The starting design was a 70-residue minibinder directed against large ribosomal subunit protein eL31.

Target sequence: MAPAKKGGKKKKGRSAINEVVTREYTINTHKRIHGVGFKKRAPRALKEIRKFAMKEMGTPDVRIDTRLNKAVWAKGIRNVPYRIRVRLSRKRNEDEDSPNKLYTLVTYVPVTTFKNLQTVNVDEN

Starting binder: NDLIDDASLLSEILLSKGGSKKSILEEFEDSKNVILEMAEEEGLSKKEIKRIKKEFKKTYKKIKKALKKQ

Backbone model:
């Protein structure tokens, strides 16, 4: 069973692979870049964020918003925030000729604290 | 390519972070060297690395132009 078996309690869950969906996550960047030379942290963190989004949303087409890129680099290449709040939005690809019908947009969620922040669905409209 | 995006944004990042002209230029060179090192480690093609270097030239011009106005 998925790490938790809360299946049917989600709000009329849609097919995860075929649906537009938006979720907010807190990513522990320092854990994901541990063991990487400290001088390469910001670009590695972005690579790890992209990898996380591909895994969570199931799309190979992942696009990083420039605000997120800037947030990761804000304190310089070696001083990556330990945690960063992101919003992953799986969206329909406008290019019908694309091999992928869906892509994932990763955007920055500015927060003042990470206290009590959980992964949340924002796919209700 | 994420590394090209990093190269293109570096002028805004460094100028908004601030500091002396010397420190901004030093951080630019350091960041450029790190990004190019990563490009080689990731096995980017000569074409892709050339694009990154070209982007750094544009970024350097933006930084120098902004520092001149001070």
């Amino acid at each position: 069973m998925a790490p938790a078996k809360k299946g049917g309690k989600k709000k009329k869950g849609r097919s995860a692979i075929n649906e537009v969906v938006t979720r907010e996550y807190t990513i522990n960047t320092h854990k994901r870049i541990h063991g990487v030379g400290f001088k390469k942290r910001a670009p590695r963190a972005l690579k790890e964020i992209r990898k996380f989004a591909m895994k969570e949303m199931g799309t190979p087409d992942v696009r990083i918003d420039t605000r997120l890129n800037k947030a990761v680099w804000a304190k310089g290449i070696r001083n990556v925030p330990y945690r960063i709040r992101v919003r992953l939005s799986r969206k329909r690809n406008e290019d019908e000729d694309s091999p992928n019908k869906l892509y994932t947009l990763v955007t920055y969620v500015p927060v003042t604290t990470f206290k009590n922040l959980q992964t949340v669905n924002v796919d209700e409209n | 390519n994420d590394l090209i995006d990093d190269a293109s944004l570096l002028s805004e990042i460094l100028l908004s972070k601030g500091g002396s002209k010397k420190s901004i230029l030093e951080e630019f060179e350091d960041s450029k060297n790190v990004i190019l090192e990563m490009a080689e480690e990731e096995g980017l093609s000569k074409k892709e690395i050339k694009r990154i270097k070209k982007e750094f030239k544009k970024t350097y011009k933006k930084i120098k132009k902004a520092l001149k106005k001070q």

Its first two helices closed around target W73, touching it with L10, I13, S31 and I35, while D6 in the N-terminal loop hydrogen-bonded to target N69 and W73. Farther out, binder D2, D30 and E42 formed salt bridges with target R50, R78 and K47, respectively. Every structure and binding verdict here came from computation, not experiment. Each mutant was built on, and compared with, the best design so far, called the incumbent; mutations always refer to the binder.

V34→L lengthened a second-helix side chain that rested on target I77. The model expected binding to fall. No reliable pose emerged, so crowding by the larger leucine was only a possible cause.

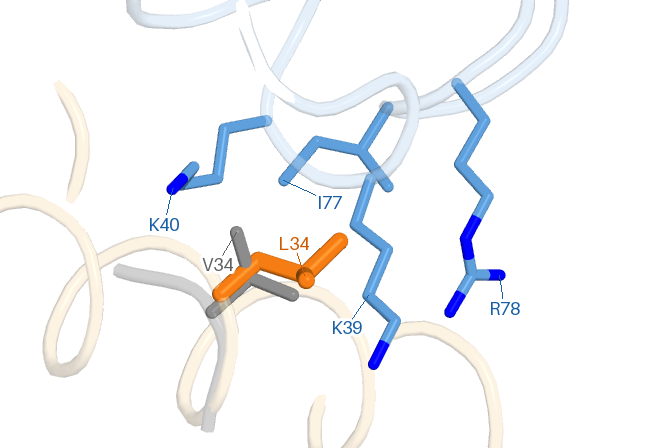
V34→L, with the old side chain gray, the new one orange, and target K39, K40, I77 and R78 blue. These views use one predicted model apiece and draw its polar contacts as dashes; a bond that most other predictions lack is treated as absent in the text.

I13→S/E27→V replaced an isoleucine lying against target W73 and a glutamate that grazed target G76 and I77. The pair was predicted to be detrimental. The binder could not be placed with confidence; lost nonpolar cover for the tryptophan was plausible, though neither mutation was tested alone.

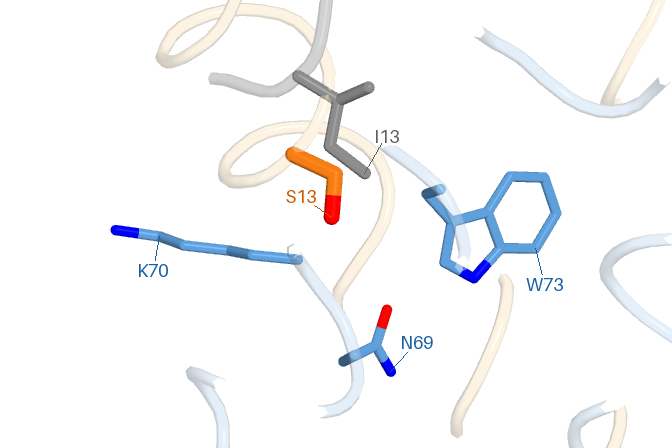
I13→S beside target N69, K70 and W73.

D2→N/K17→Y altered the partner of target R50 and a lysine that brushed target A74, K75 and G76. In the model, the binder was about as sticky as before. N2 lost the salt bridge, while Y17 lay against target W73, A74 and G76 and hydrogen-bonded to the backbone there. Gain and loss may have cancelled.

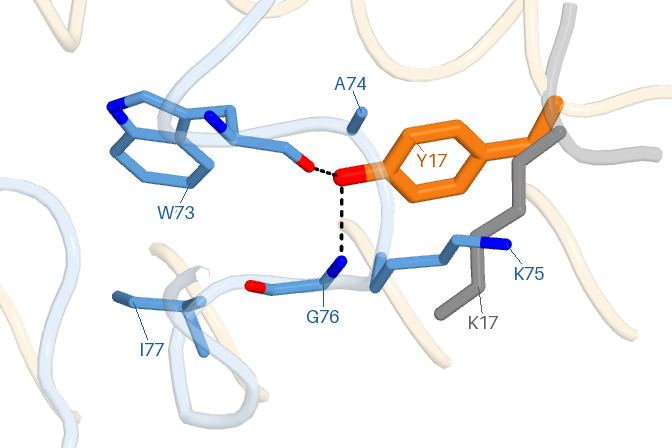
K17→Y beside target residues W73 through I77.

D5→I put a hydrocarbon side chain where aspartate had made no lasting contact. Predicted binding rose, and the mutant became the incumbent. I5 settled against target N69 and W73, probably burying more of the indole ring. The pose shifted, with binder D2 leaving target R50 for R63, I64 and N69.

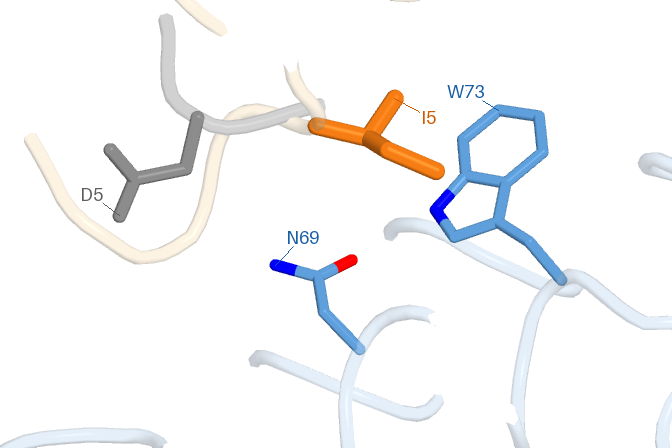
D5→I beside target N69 and W73.

D6→S shortened a loop residue that, in this new pose, had no persistent partner. The computed effect was detrimental. S6 hydrogen-bonded to target W73, but the binder moved: D2 returned to target R50, and L3 lost target L46. The rearrangement apparently cost more than the new bond supplied.

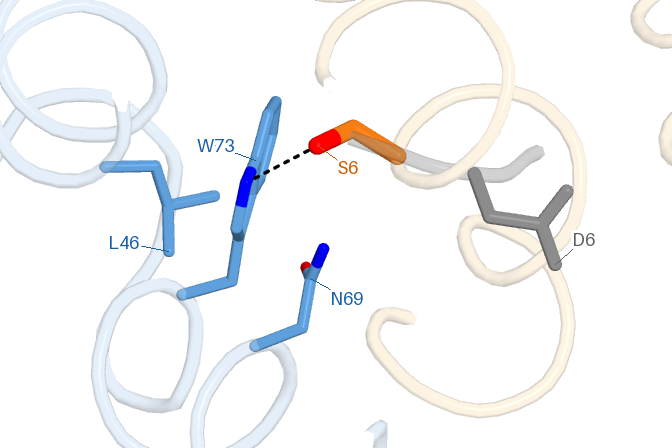
D6→S near target L46, N69 and W73, with the old binder laid onto the new pose.

D2→E/D6→S paired that serine with a longer acid at position 2, where aspartate touched target R63 and hydrogen-bonded to I64 and N69. The modelled binder became less sticky. Of these contacts E2 kept only its backbone bond to target N69, and S6 found no partner, which suggested a loosened loop.

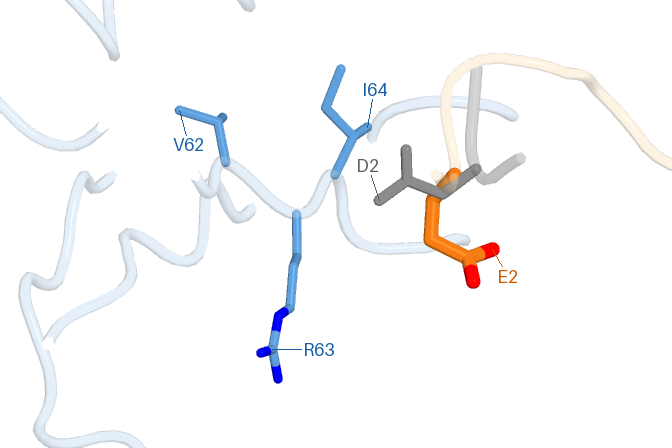
D2→E beside target V62, R63 and I64.

I5→M exchanged the branched residue on target N69 and W73 for a flexible one. The model expected binding to hold, and isoleucine was retained. Methionine reached the same partners, so either nonpolar chain seemed adequate in this background.

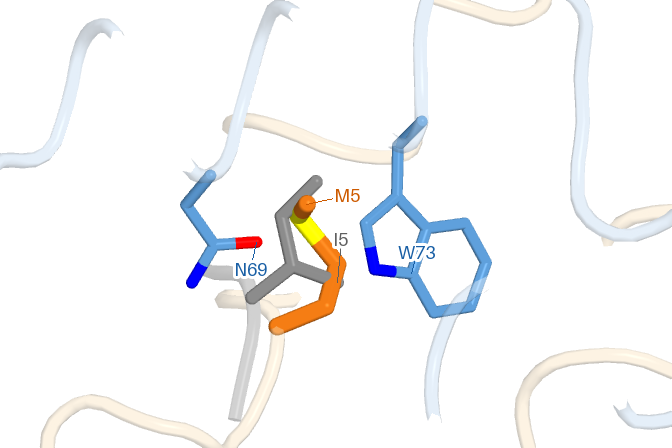
I5→M beside target N69 and W73.

L3→F/V34→R enlarged a leucine lying on target L46, K47 and R50 and a valine touching target K40 and I77. The combination was predicted to be severely detrimental. No dependable pose was found. Added bulk, or a positive charge amid the target's lysines, could have been responsible.

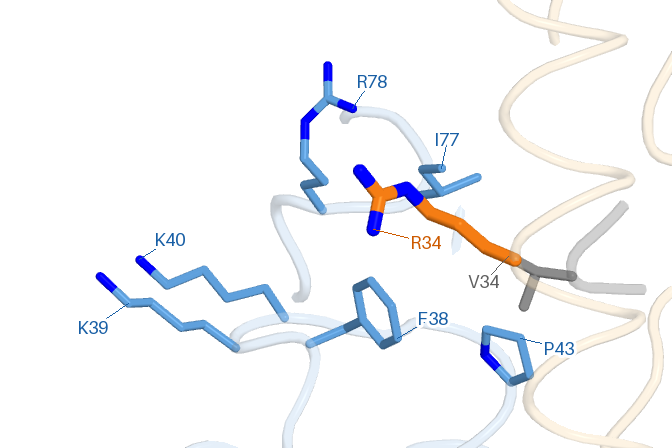
V34→R among target F38, K39, K40, P43, I77 and R78.

I13→V/S16→K trimmed a residue touching target K70, W73 and A74 and replaced a serine with no steady contact. The binder's computed stickiness stayed about level. V13 still covered target W73 and A74, which may have sufficed, and K16 approached the like charge of target K70. Neither mutation was kept.

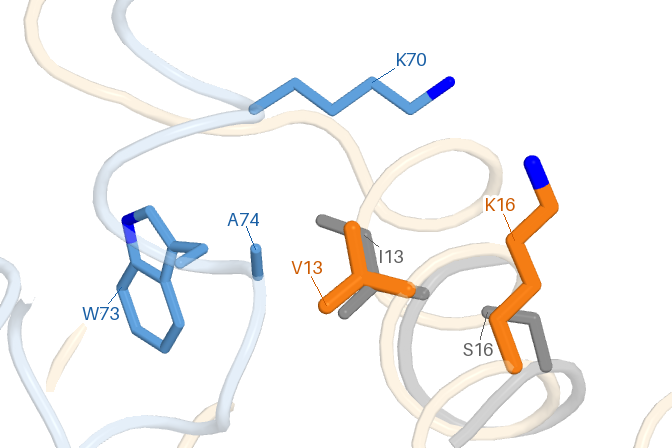
I13→V/S16→K beside target K70, W73 and A74.

D2→P removed the acid from the loop position that engaged target R63, I64 and N69. Binding was expected to fall. Proline still touched target I64 and kept the backbone bond to N69, but lost R63 and the hydrogen bond to the I64 backbone. Its nonpolar ring presumably could not stand in for a carboxylate.

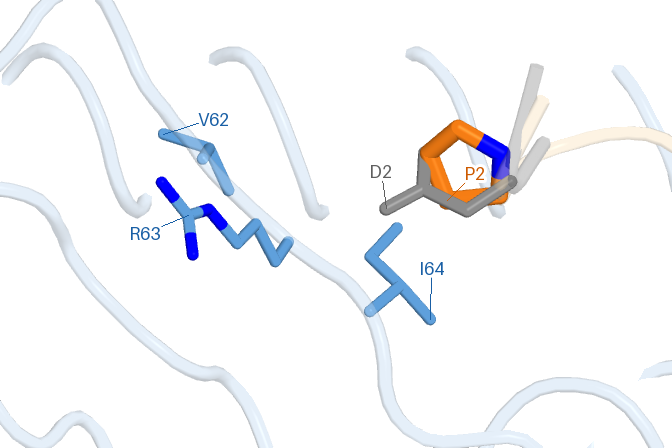
D2→P beside target V62, R63 and I64.

D2→E/V34→A lengthened that same aspartate and shrank the valine on target K40 and I77. The pair was predicted to be strongly beneficial, and both mutations entered the incumbent. E2 held target R63 and N69. A34 only skimmed the surface, but binder E27 now lay on target I77 and D30 formed a salt bridge with target K39. Alanine may have let the second helix seat better, consistent with the leucine result, although its share was not isolated.

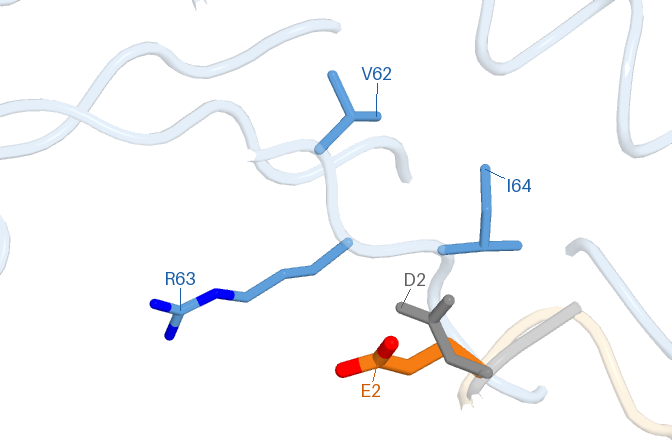
D2→E near target V62, R63 and I64.

E42→I replaced the glutamate bridging target K47 and R50. It rendered the modelled binder far less sticky. Isoleucine merely grazed target R50, suggesting that hydrocarbon was a poor substitute for charge pairing here.

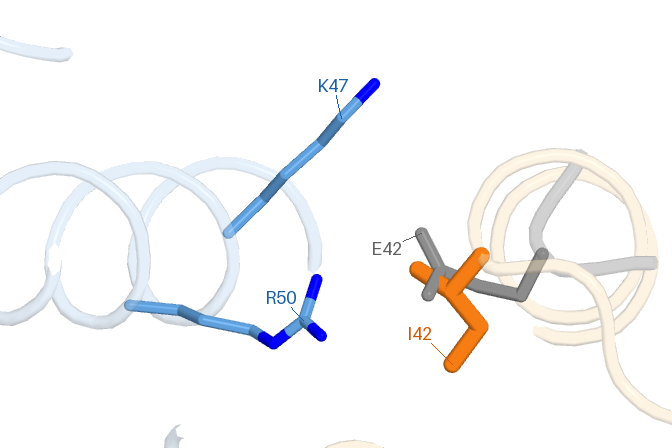
E42→I beside target K47 and R50.

E42→A cut the same bridging side chain back to a methyl group. The model expected binding to fall steeply. Alanine made no lasting contact, and the salt bridge from binder E37 to target K40 also disappeared. With both large and small replacements failing, the missing carboxylate was the likeliest cause.

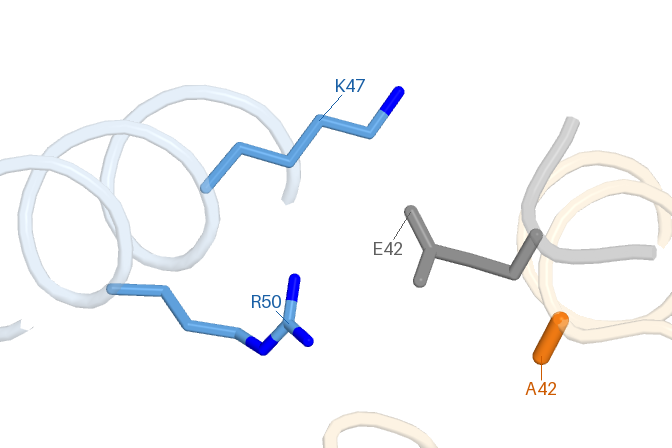
E42→A beside target K47 and R50.

I5→M/I13→V changed two isoleucines on target W73, the latter also touching A74. The computed effect was severely detrimental, although each mutation had appeared in a neutral mutant of an earlier incumbent. M5 touched target N69 instead of W73, V13 lay on target K70 and W73, and the pose shifted, drawing binder L3 off target L46 and R50. Altering both supports of the tryptophan may have been too much, or the changed background may have mattered.

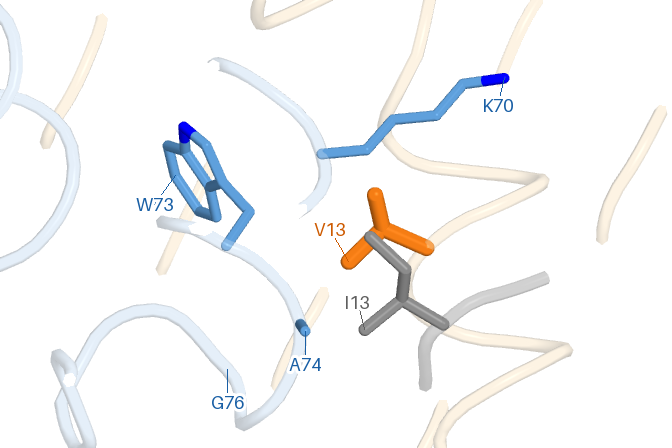
I13→V beside target K70, W73, A74 and G76.

L9→I moved the branch point of a first-helix side chain resting on target K70. The binder became stickier in the model, and this mutant took over as incumbent. I9 touched the same lysine, so its contacts did not explain the gain.

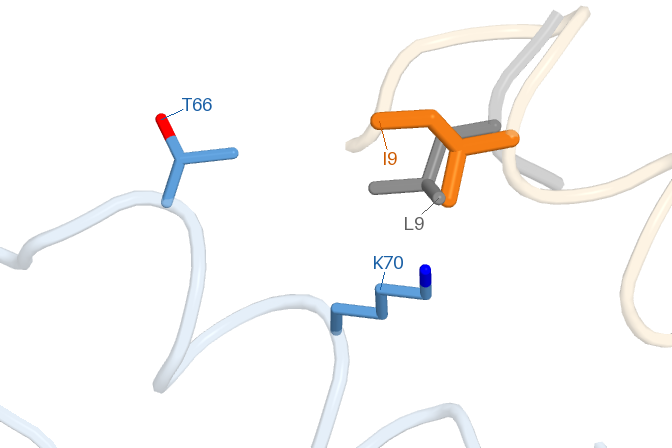
L9→I beside target T66 and K70.

E2→D/I5→Y shortened the acid now engaging target R63, I64 and N69 and put an aromatic ring in place of the isoleucine on target W73. Predicted binding fell sharply. In a shifted pose, D2 paired with target R50 and Y5 lay on target T66. Because aspartate had served in earlier incumbents, tyrosine was the stronger suspect, though it was never tested alone.

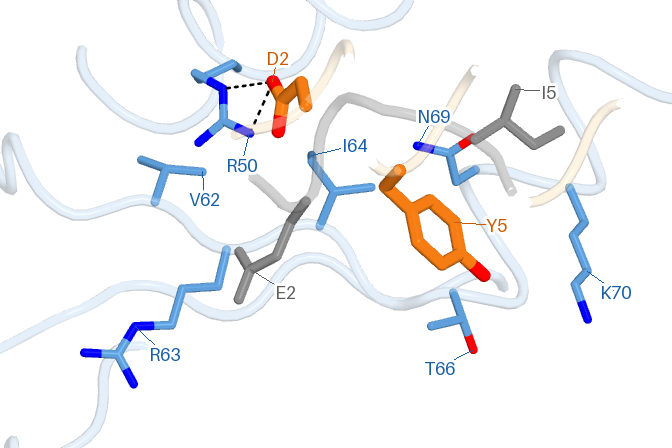
E2→D/I5→Y among target R50, R63, I64, T66 and N69.

The best design overall carried D2→E/D5→I/L9→I/V34→A. It was predicted to bind far better than the starting design, and its interface was modelled with confidence.

Final binder: NELIIDASILSEILLSKGGSKKSILEEFEDSKNAILEMAEEEGLSKKEIKRIKKEFKKTYKKIKKALKKQ

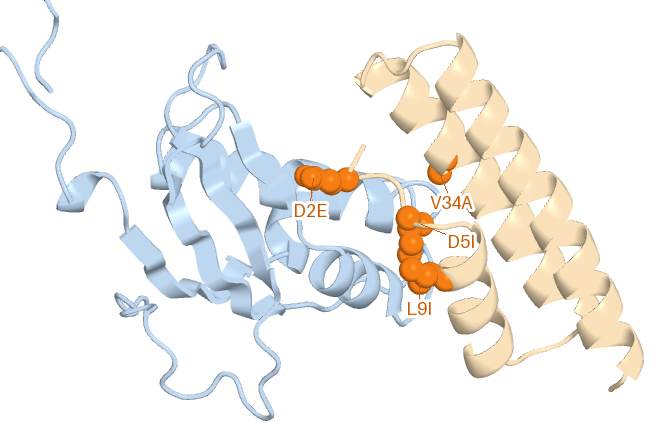
The whole final complex, with the target pale blue, the binder pale orange and the mutated side chains as orange spheres.

The predictions favored a binder that enclosed target W73 in mostly nonpolar side chains and met the surrounding positive charges with acids. Binder I5, L10, I13, S31 and I35 formed the enclosure, flanked by L3 on target L46 and R50, I9 on target K70, and M38 on target P43 and K47. The best-supported charge requirement was E42, facing target K47 and R50; binder D30, E37 and E41 added bridges to target K39, K40 and K47. An acid at position 2, lying along target R63 and I64, and a small residue at position 34 completed the preferred pattern.

The predictions disfavored bulk at position 34, nonpolar replacements for E42, proline at position 2 and serine at position 6. They also argued for caution in changing the isoleucines at positions 5 and 13 together, since mutations tolerated in one setting were not necessarily tolerated in another.